# Minibinder variants against a Streptomyces peptidase inhibitor

The target was a peptidase inhibitor from Streptomyces: MKLRMLLAGGAATIAAVGLMTAPSSAAAQESTGLQFGRSAQAWDCPQGNVCFYEGADGTGSWCGSASSIPDSGCGIRRSFFNNGYASPGQDHVRVYDYANYGGTMHGCLHYGWAEGRGNFAGAVYIGSYRWGGEC

The starting minibinder had this sequence: QSPKSVADIFMHKIIKYAKENGGKYENVTKAQLIELLEELIEKADDKRLKKELKKVLKKAKAAGAEPEAVRALIMDADRALMEARRREAAQ

In silico complex, binder last:
């Protein structure tokens, strides 16, 4: 009676919340947008992605995404390929030293210009990158 | 500190040192790298990362001060840190 009513109400509410908040530690890792690979040929990059390469001229291992990535884990990179789709307002890529689009912007990786490919002037740290409009 | 936190320290310090050395990103010196590695090793909680950074530190103390050698060691440290971040994220 009293005990059953209190336990049922409290337990059901607390247990459901507790169980449902069992944490999506999975949500902690949105690796789903962020990809890593090794370039079998220069400039390997999945369509729709931007890719950043360990070596010059699209060589070596790469890191990339079709999404804006606020904390990339790419580390230090030498070249890039914006292999994005034509999408006005969303097809240029801004690249930053720090996570969360902070620090110095290394540049804008234009859609359509130079086939989307290029070398940084030297190795740069890729903390984050963001798709957006012309820049 | 976690692998992510330690990697962030590395990133901020490497960028800072490049700016101090004339603004060229790749002009970090051997002395700066050694000091940074010692700090990261002290702060790292991840045992595997700490061990990998100690290997890089040992190589750095044995290496010459040529820019190419120092850059290669910076890349070794960067790879260890990024791998540790990926392991942590996968948990």
């Amino acid at each position: 009676m009293k005990l059953r009513m209190l336990l049922a109400g409290g337990a059901a509410t607390i247990a459901a919340v507790g169980l449902m908040t069992a944490p999506s530690s999975a949500a902690a890792q949105e690796s789903t947008g962020l990809q890593f690979g090794r370039s079998a040929q220069a400039w390997d990059c999945p369509q729709g992605n931007v890719c950043f390469y360990e070596g010059a001229d699209g060589t070596g291992s790469w890191c990339g995404s079709a999404s804006s990535i606020p904390d990339s884990g790419c580390g230090i990179r030498r070249s890039f390929f914006n292999n994005g789709y034509a999408s006005p307002g969303q097809d240029h890529v801004r690249v930053y030293d720090y996570a969360n689009y902070g620090g110095t912007m290394h540049g804008c990786l234009h859609y359509g210009w130079a086939e989307g490919r290029g070398n940084f002037a030297g190795a740069v740290y890729i903390g984050s990158y963001r798709w957006g409009g012309e820049c | 500190q976690s692998p992510k936190s330690v990697a962030d320290i590395f990133m901020h310090k490497i960028i800072k040192y490049a700016k101090e050395n004339g603004g060229k990103y790749e002009n970090v010196t051997k002395a700066q790298l050694i000091e940074l590695l010692e700090e990261l090793i002290e702060k790292a909680d991840d045992k595997r990362l700490k061990k990998e950074l100690k290997k890089v530190l040992k190589k750095a103390k044995a290496a010459g001060a040529e820019p190419e050698a120092v850059r290669a060691l910076i890349m070794d440290a960067d790879r260890a840190l990024m791998e540790a971040r990926r392991r942590e994220a996968a948990q």

All structures were predicted, and each verdict on binding came from a computed assessment of their interfaces, with nothing measured.

1. The first round put histidine in place of Asp78, in helix 4 of the binder, and was disfavored by the calculation. Neither the starting design nor the variant could be placed reliably on the target, so there were no contacts to explain the difference. The starting design remained the parent sequence, the best so far and the basis for the next mutation.

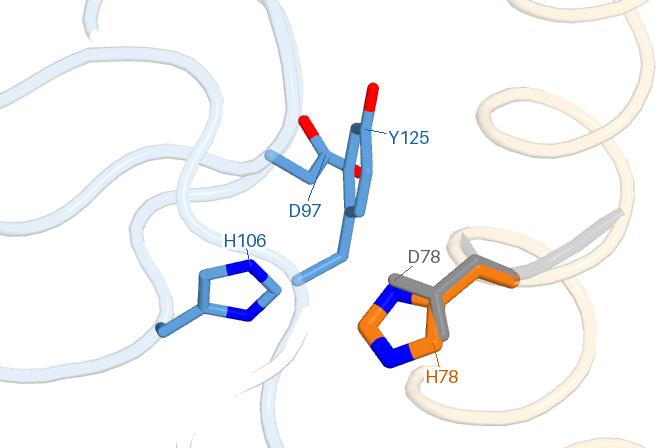
Histidine (orange) in place of binder Asp78 (gray), with the old binder laid onto the new pose and target Asp97, His106 and Tyr125 in blue. Here and below, any dashes link polar atoms that lie close in one sampled model; the description keeps to bonds found in a majority of the models.

2. With phenylalanine in place of Arg71, also in helix 4, the modelled interface improved greatly. The binder now took up a well-defined position, with Phe71 lying against target Arg78 and Ala123. An arginine here had probably been repelled by the target's arginine, whereas a neutral ring could rest against both that side chain and the alanine methyl group. This variant became the parent sequence.

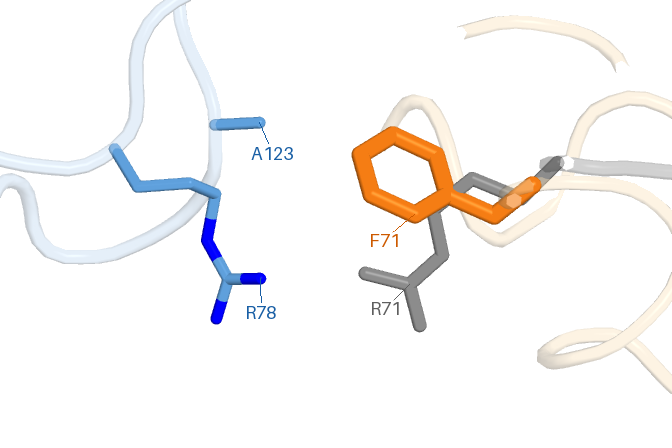
Phenylalanine in place of binder Arg71, with target Arg78 and Ala123.

3. Asparagine in place of Met11, in helix 1, made the design more likely to bind, by the model. Like methionine, it rested against target Tyr98 and Tyr125, but it added a hydrogen bond to the backbone of target Asp97, plausibly the source of the gain. Meanwhile, target Ile76 exchanged its contact with binder Tyr25 for one with binder Phe10. The mutation was carried forward.

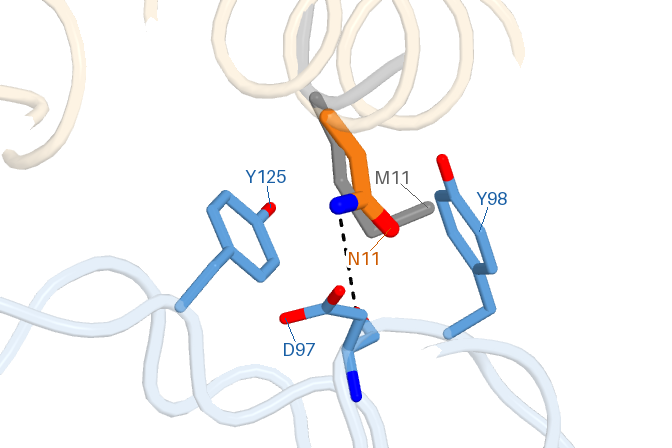
Asparagine in place of binder Met11, with target Asp97, Tyr98 and Tyr125.

4. Glutamate in place of Arg79, in helix 4, was expected to hurt badly. The arginine had formed a salt bridge with target Glu54, and after the charge reversal the binder had no dependable placement. Setting one carboxylate opposite another presumably turned an attraction into a repulsion. The parent sequence kept Arg79.

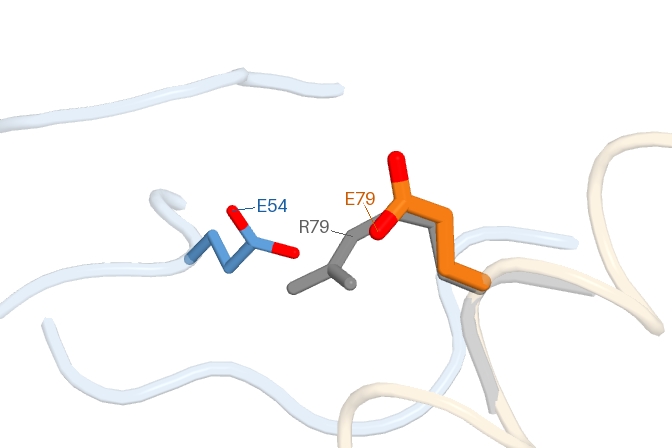
Glutamate in place of binder Arg79, superposed on the earlier pose beside target Glu54.

5. This round put methionine in place of Ile14, in helix 1, and the modelled interface deteriorated sharply. Isoleucine had leaned on target Tyr125, while methionine found no consistent partner. Binder Asn11 also lost its hydrogen bond to target Asp97 and its contact with target Tyr98. New contacts from binder Tyr25 to target Ile76 and from binder Met75 to target Glu54 did not compensate. The branched isoleucine may have helped seat helix 1, and it was retained.

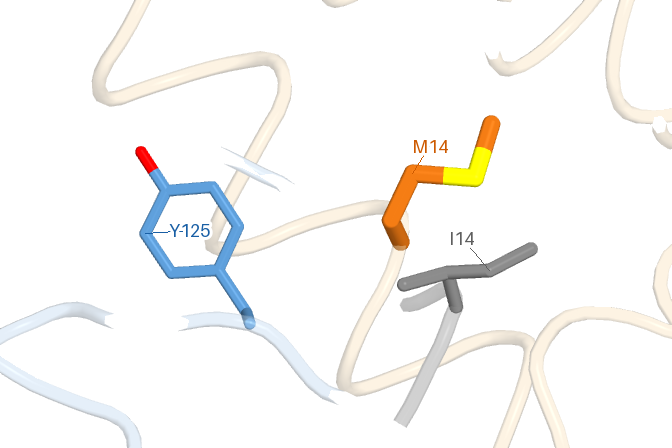
Methionine in place of binder Ile14, with target Tyr125.

6. Phenylalanine in place of Asn11, in helix 1, was strongly disfavored by the calculation. The ring touched target Asp97, Tyr98 and Tyr125, but the hydrogen bond to the Asp97 backbone was gone. Binder Phe10 also came away from target Tyr125, and binder Ile15 from both tyrosines, suggesting that the bulky ring kept its neighbors off the surface. Asn11 stayed.

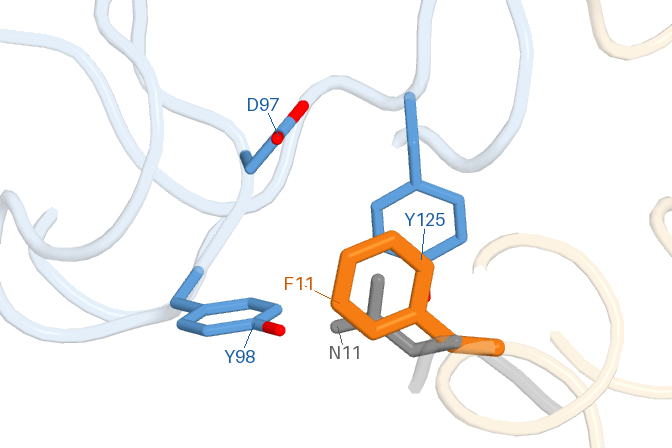
Phenylalanine in place of binder Asn11, with target Asp97, Tyr98 and Tyr125.

7. Glutamate in place of Tyr25, in a binder loop, left the design far less likely to bind, by the model. Tyrosine had covered target Ala123 and Val124 and made a hydrogen bond to the backbone of target Tyr125. With glutamate, the prediction no longer settled on a binding mode, probably because a charge is costly to bury against such nonpolar side chains. The mutation was dropped.

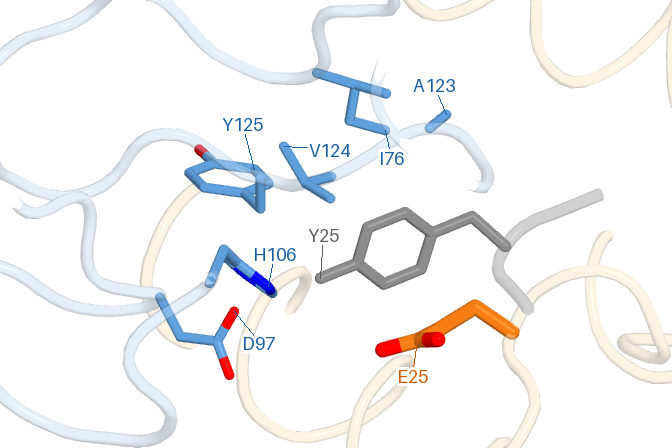
Glutamate in place of binder Tyr25, superposed on the earlier pose near target Ile76, Ala123, Val124 and Tyr125.

8. With isoleucine in place of Asn11, in helix 1, the modelled interface deteriorated markedly. Contact with target Tyr98 and Tyr125 survived, but the hydrogen bond to target Asp97 did not, and binder Met82 left target Cys74. Binder Tyr25 and Met75 reached target Ile76 and Glu54, respectively, and binder Glu26 gained a salt bridge to target Arg78, without making up the loss. Asparagine was kept, having outranked methionine, phenylalanine and isoleucine, which pointed to its polar amide as the useful feature.

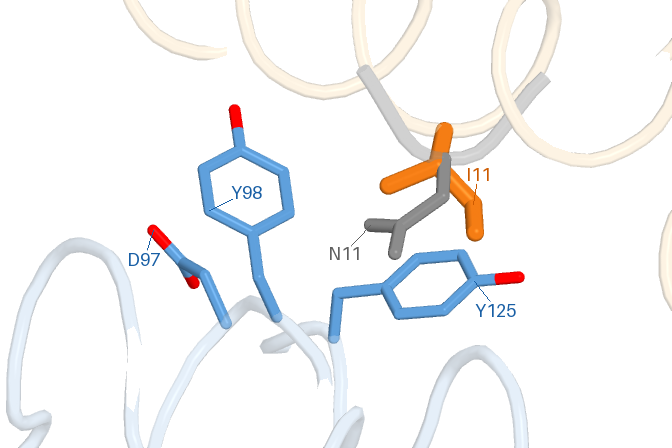
Isoleucine in place of binder Asn11, with target Asp97, Tyr98 and Tyr125.

9. Phenylalanine in place of Asp78, in binder helix 4, was heavily disfavored by the calculation. Aspartate had fitted against target Gly75 and Ile76, with a hydrogen bond to the Ile76 backbone, and the variant could not be positioned with any certainty. A short carboxylate is a good partner for an exposed backbone amide, whereas a phenyl ring offers no equivalent bond and may have crowded the loop. The parent sequence was unchanged.

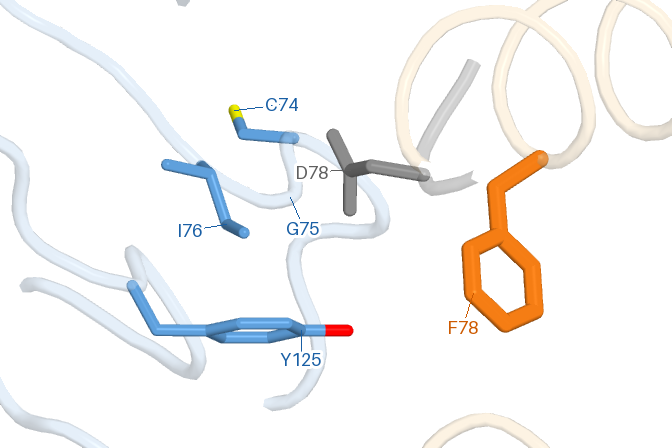
Phenylalanine in place of binder Asp78, superposed on the earlier pose near target Cys74, Gly75, Ile76 and Tyr125.

10. Arginine in place of Glu26, in the binder loop, was expected to hurt considerably. Glu26 had made a hydrogen bond to the backbone of target Ala123, and no convincing complex emerged once it was replaced. Target Arg78 lay close enough to have paired with this glutamate in round 8, so repulsion between arginines was a reasonable explanation. The glutamate was retained.

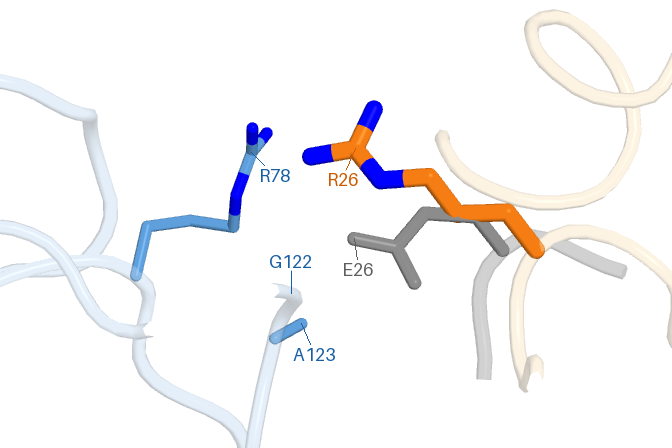
Arginine in place of binder Glu26, superposed on the earlier pose near target Arg78, Gly122 and Ala123.

11. Isoleucine in place of Tyr25, in the same loop, was favored by the calculation. It preserved the contacts with target Ala123 and Val124 and added target Ile76, while giving up the hydrogen bond to the backbone of target Tyr125. Binder Glu26 also settled against target Ala123, and binder Arg79 against target Glu54. Taken with round 7, this suggested that nonpolar fit mattered more here than hydrogen bonding. Ile25 joined the parent sequence.

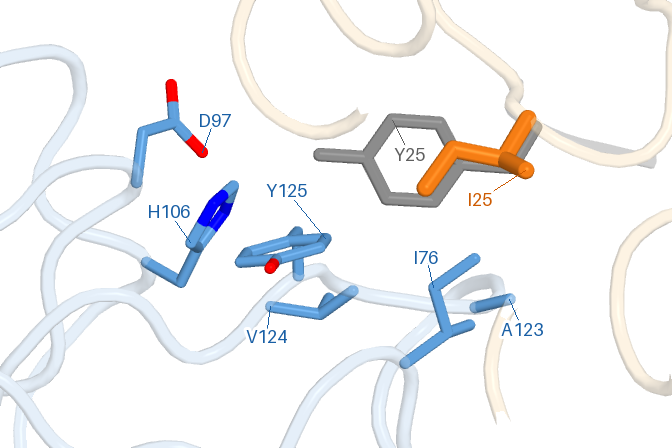
Isoleucine in place of binder Tyr25, with target Ile76, Ala123, Val124 and Tyr125.

12. Proline in place of Arg79, in helix 4, made the design much less likely to bind, by the model. Arginine had both lain against target Glu54 and paired with its charge, and the variant lacked a reliable pose. Proline cannot form that salt bridge and tends to disrupt a helix. Since glutamate had also fared poorly here, losing the positive side chain may have been damaging enough by itself. Arg79 stayed.

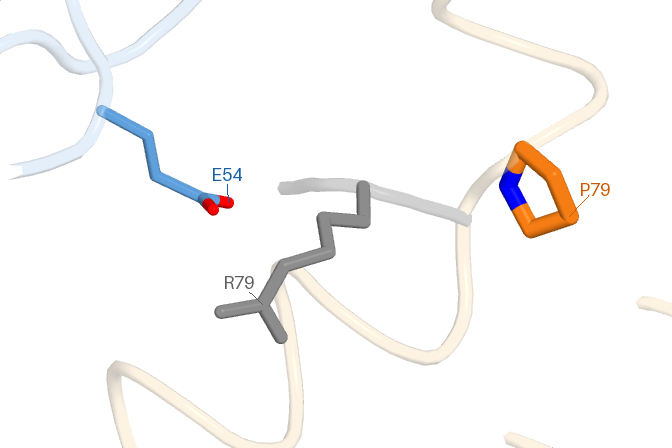
Proline in place of binder Arg79, superposed on the earlier pose beside target Glu54.

13. With histidine in place of Phe10, in helix 1, the modelled interface deteriorated substantially. Phenylalanine had spanned target Ile76 and Tyr125, but histidine reached only the tyrosine. The binder shifted, and target Asp71 lost both its salt bridge with binder Lys4 and its backbone hydrogen bond with binder Arg85. The smaller, more polar ring was probably a poor partner for the target's isoleucine, and it was not kept.

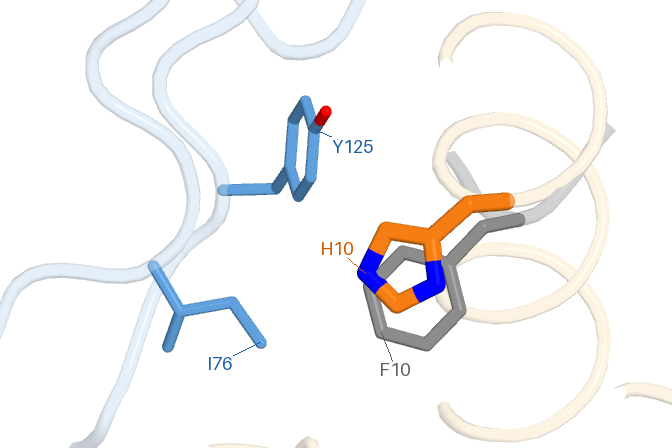
Histidine in place of binder Phe10, with target Ile76 and Tyr125.

14. Asparagine in place of Ile14, in helix 1, was strongly disfavored by the calculation. In this parent sequence the isoleucine only grazed target Tyr125, yet replacing it left the binder's position uncertain. Direct contacts did not explain so large an effect. Together with the methionine result, it hinted that isoleucine's shape supported the surrounding binder residues. Ile14 remained.

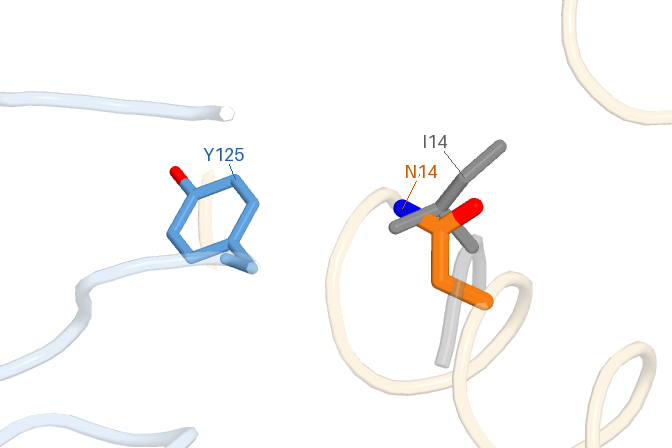
Asparagine in place of binder Ile14, superposed on the earlier pose beside target Tyr125.

15. Leucine in place of Asp78, in binder helix 4, was expected to hurt severely. The aspartate's fit against target Gly75 and Ile76, with its backbone hydrogen bond, gave way to an ill-defined complex. Leucine resembles aspartate in outline, so bulk alone seemed an unlikely cause. Like histidine and phenylalanine, it lacked the carboxylate that this target loop appeared to prefer. The parent sequence kept its aspartate.

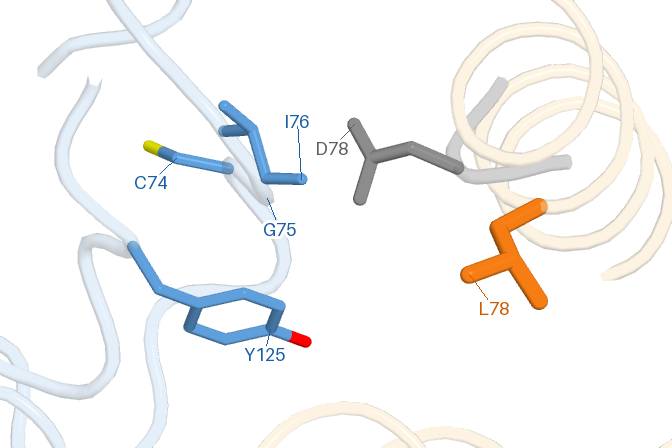
Leucine in place of binder Asp78, superposed on the earlier pose near target Cys74, Gly75, Ile76 and Tyr125.

16. Leucine in place of His12, in helix 1, left the design far less likely to bind, by the model. Histidine had rested on target Tyr98, whereas leucine made no persistent contact with the target and the binder adopted a different pose. A flat, polar ring may have suited the tyrosine better than a branched aliphatic group, although the rearrangement made a local cause hard to assign. His12 was retained.

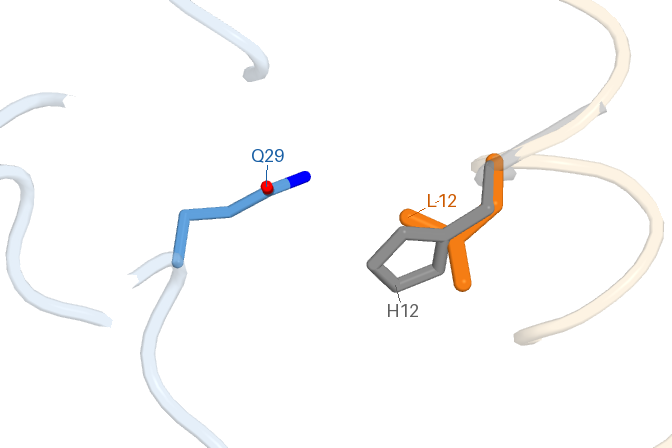
Leucine in place of binder His12, with the old binder laid onto the new pose and target Gln29 shown.

The best design overall came from round 11. It carried Phe71, Asn11 and Ile25, and the calculation favored it over the start by a wide margin, with a confidently predicted interface.

Its sequence was: QSPKSVADIFNHKIIKYAKENGGKIENVTKAQLIELLEELIEKADDKRLKKELKKVLKKAKAAGAEPEAVFALIMDADRALMEARRREAAQ

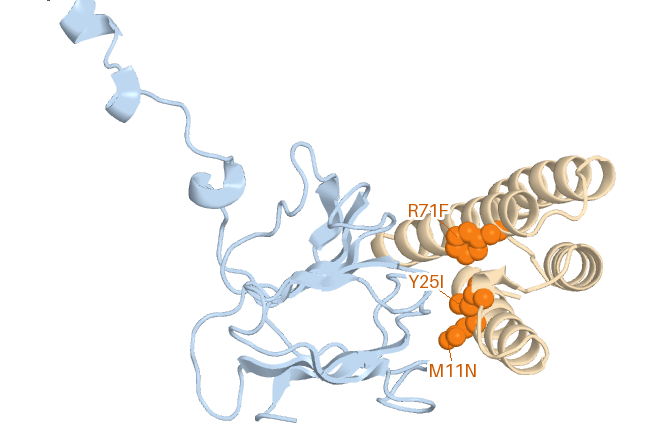
The whole final complex, with the target pale blue, the binder pale orange and the side chains that differ from the start as orange spheres.

The predictions favored a binder that met this target's nonpolar patches with hydrophobic side chains: Phe10 across target Ile76 and Tyr125, Ile25 against target Ile76, Ala123 and Val124, and Phe71 on target Ala123. Exposed loop backbone called for short polar residues, with binder Asn11 bonding to target Asp97 and binder Asp78 to target Ile76. Charges were best complemented, binder Arg79 pairing with target Glu54 and binder Glu26 with target Arg78. Helix 1 also did best with His12 against target Tyr98 and with Ile14 in an apparently supporting role.

Other modelled contacts went untested by mutation. Binder Lys4 and Arg85 formed salt bridges with target Asp71, binder Ile15 met target Asp97 and Tyr98, and binder Met75, Met82 and Arg86 lay against target Ile76, the Gly73 to Gly75 stretch and Phe36, respectively.

By these predictions, the things to avoid were like charges facing target Glu54 or Arg78, hydrophobic replacements for binder Asn11 or Asp78, a more polar ring at binder position 10, an acid at 25, proline at 79, and the replacements tried at 12 and 14. Hydrophobic side chains were expected to help where they matched the surface, provided the short polar residues bonding to the target's backbone stayed in place.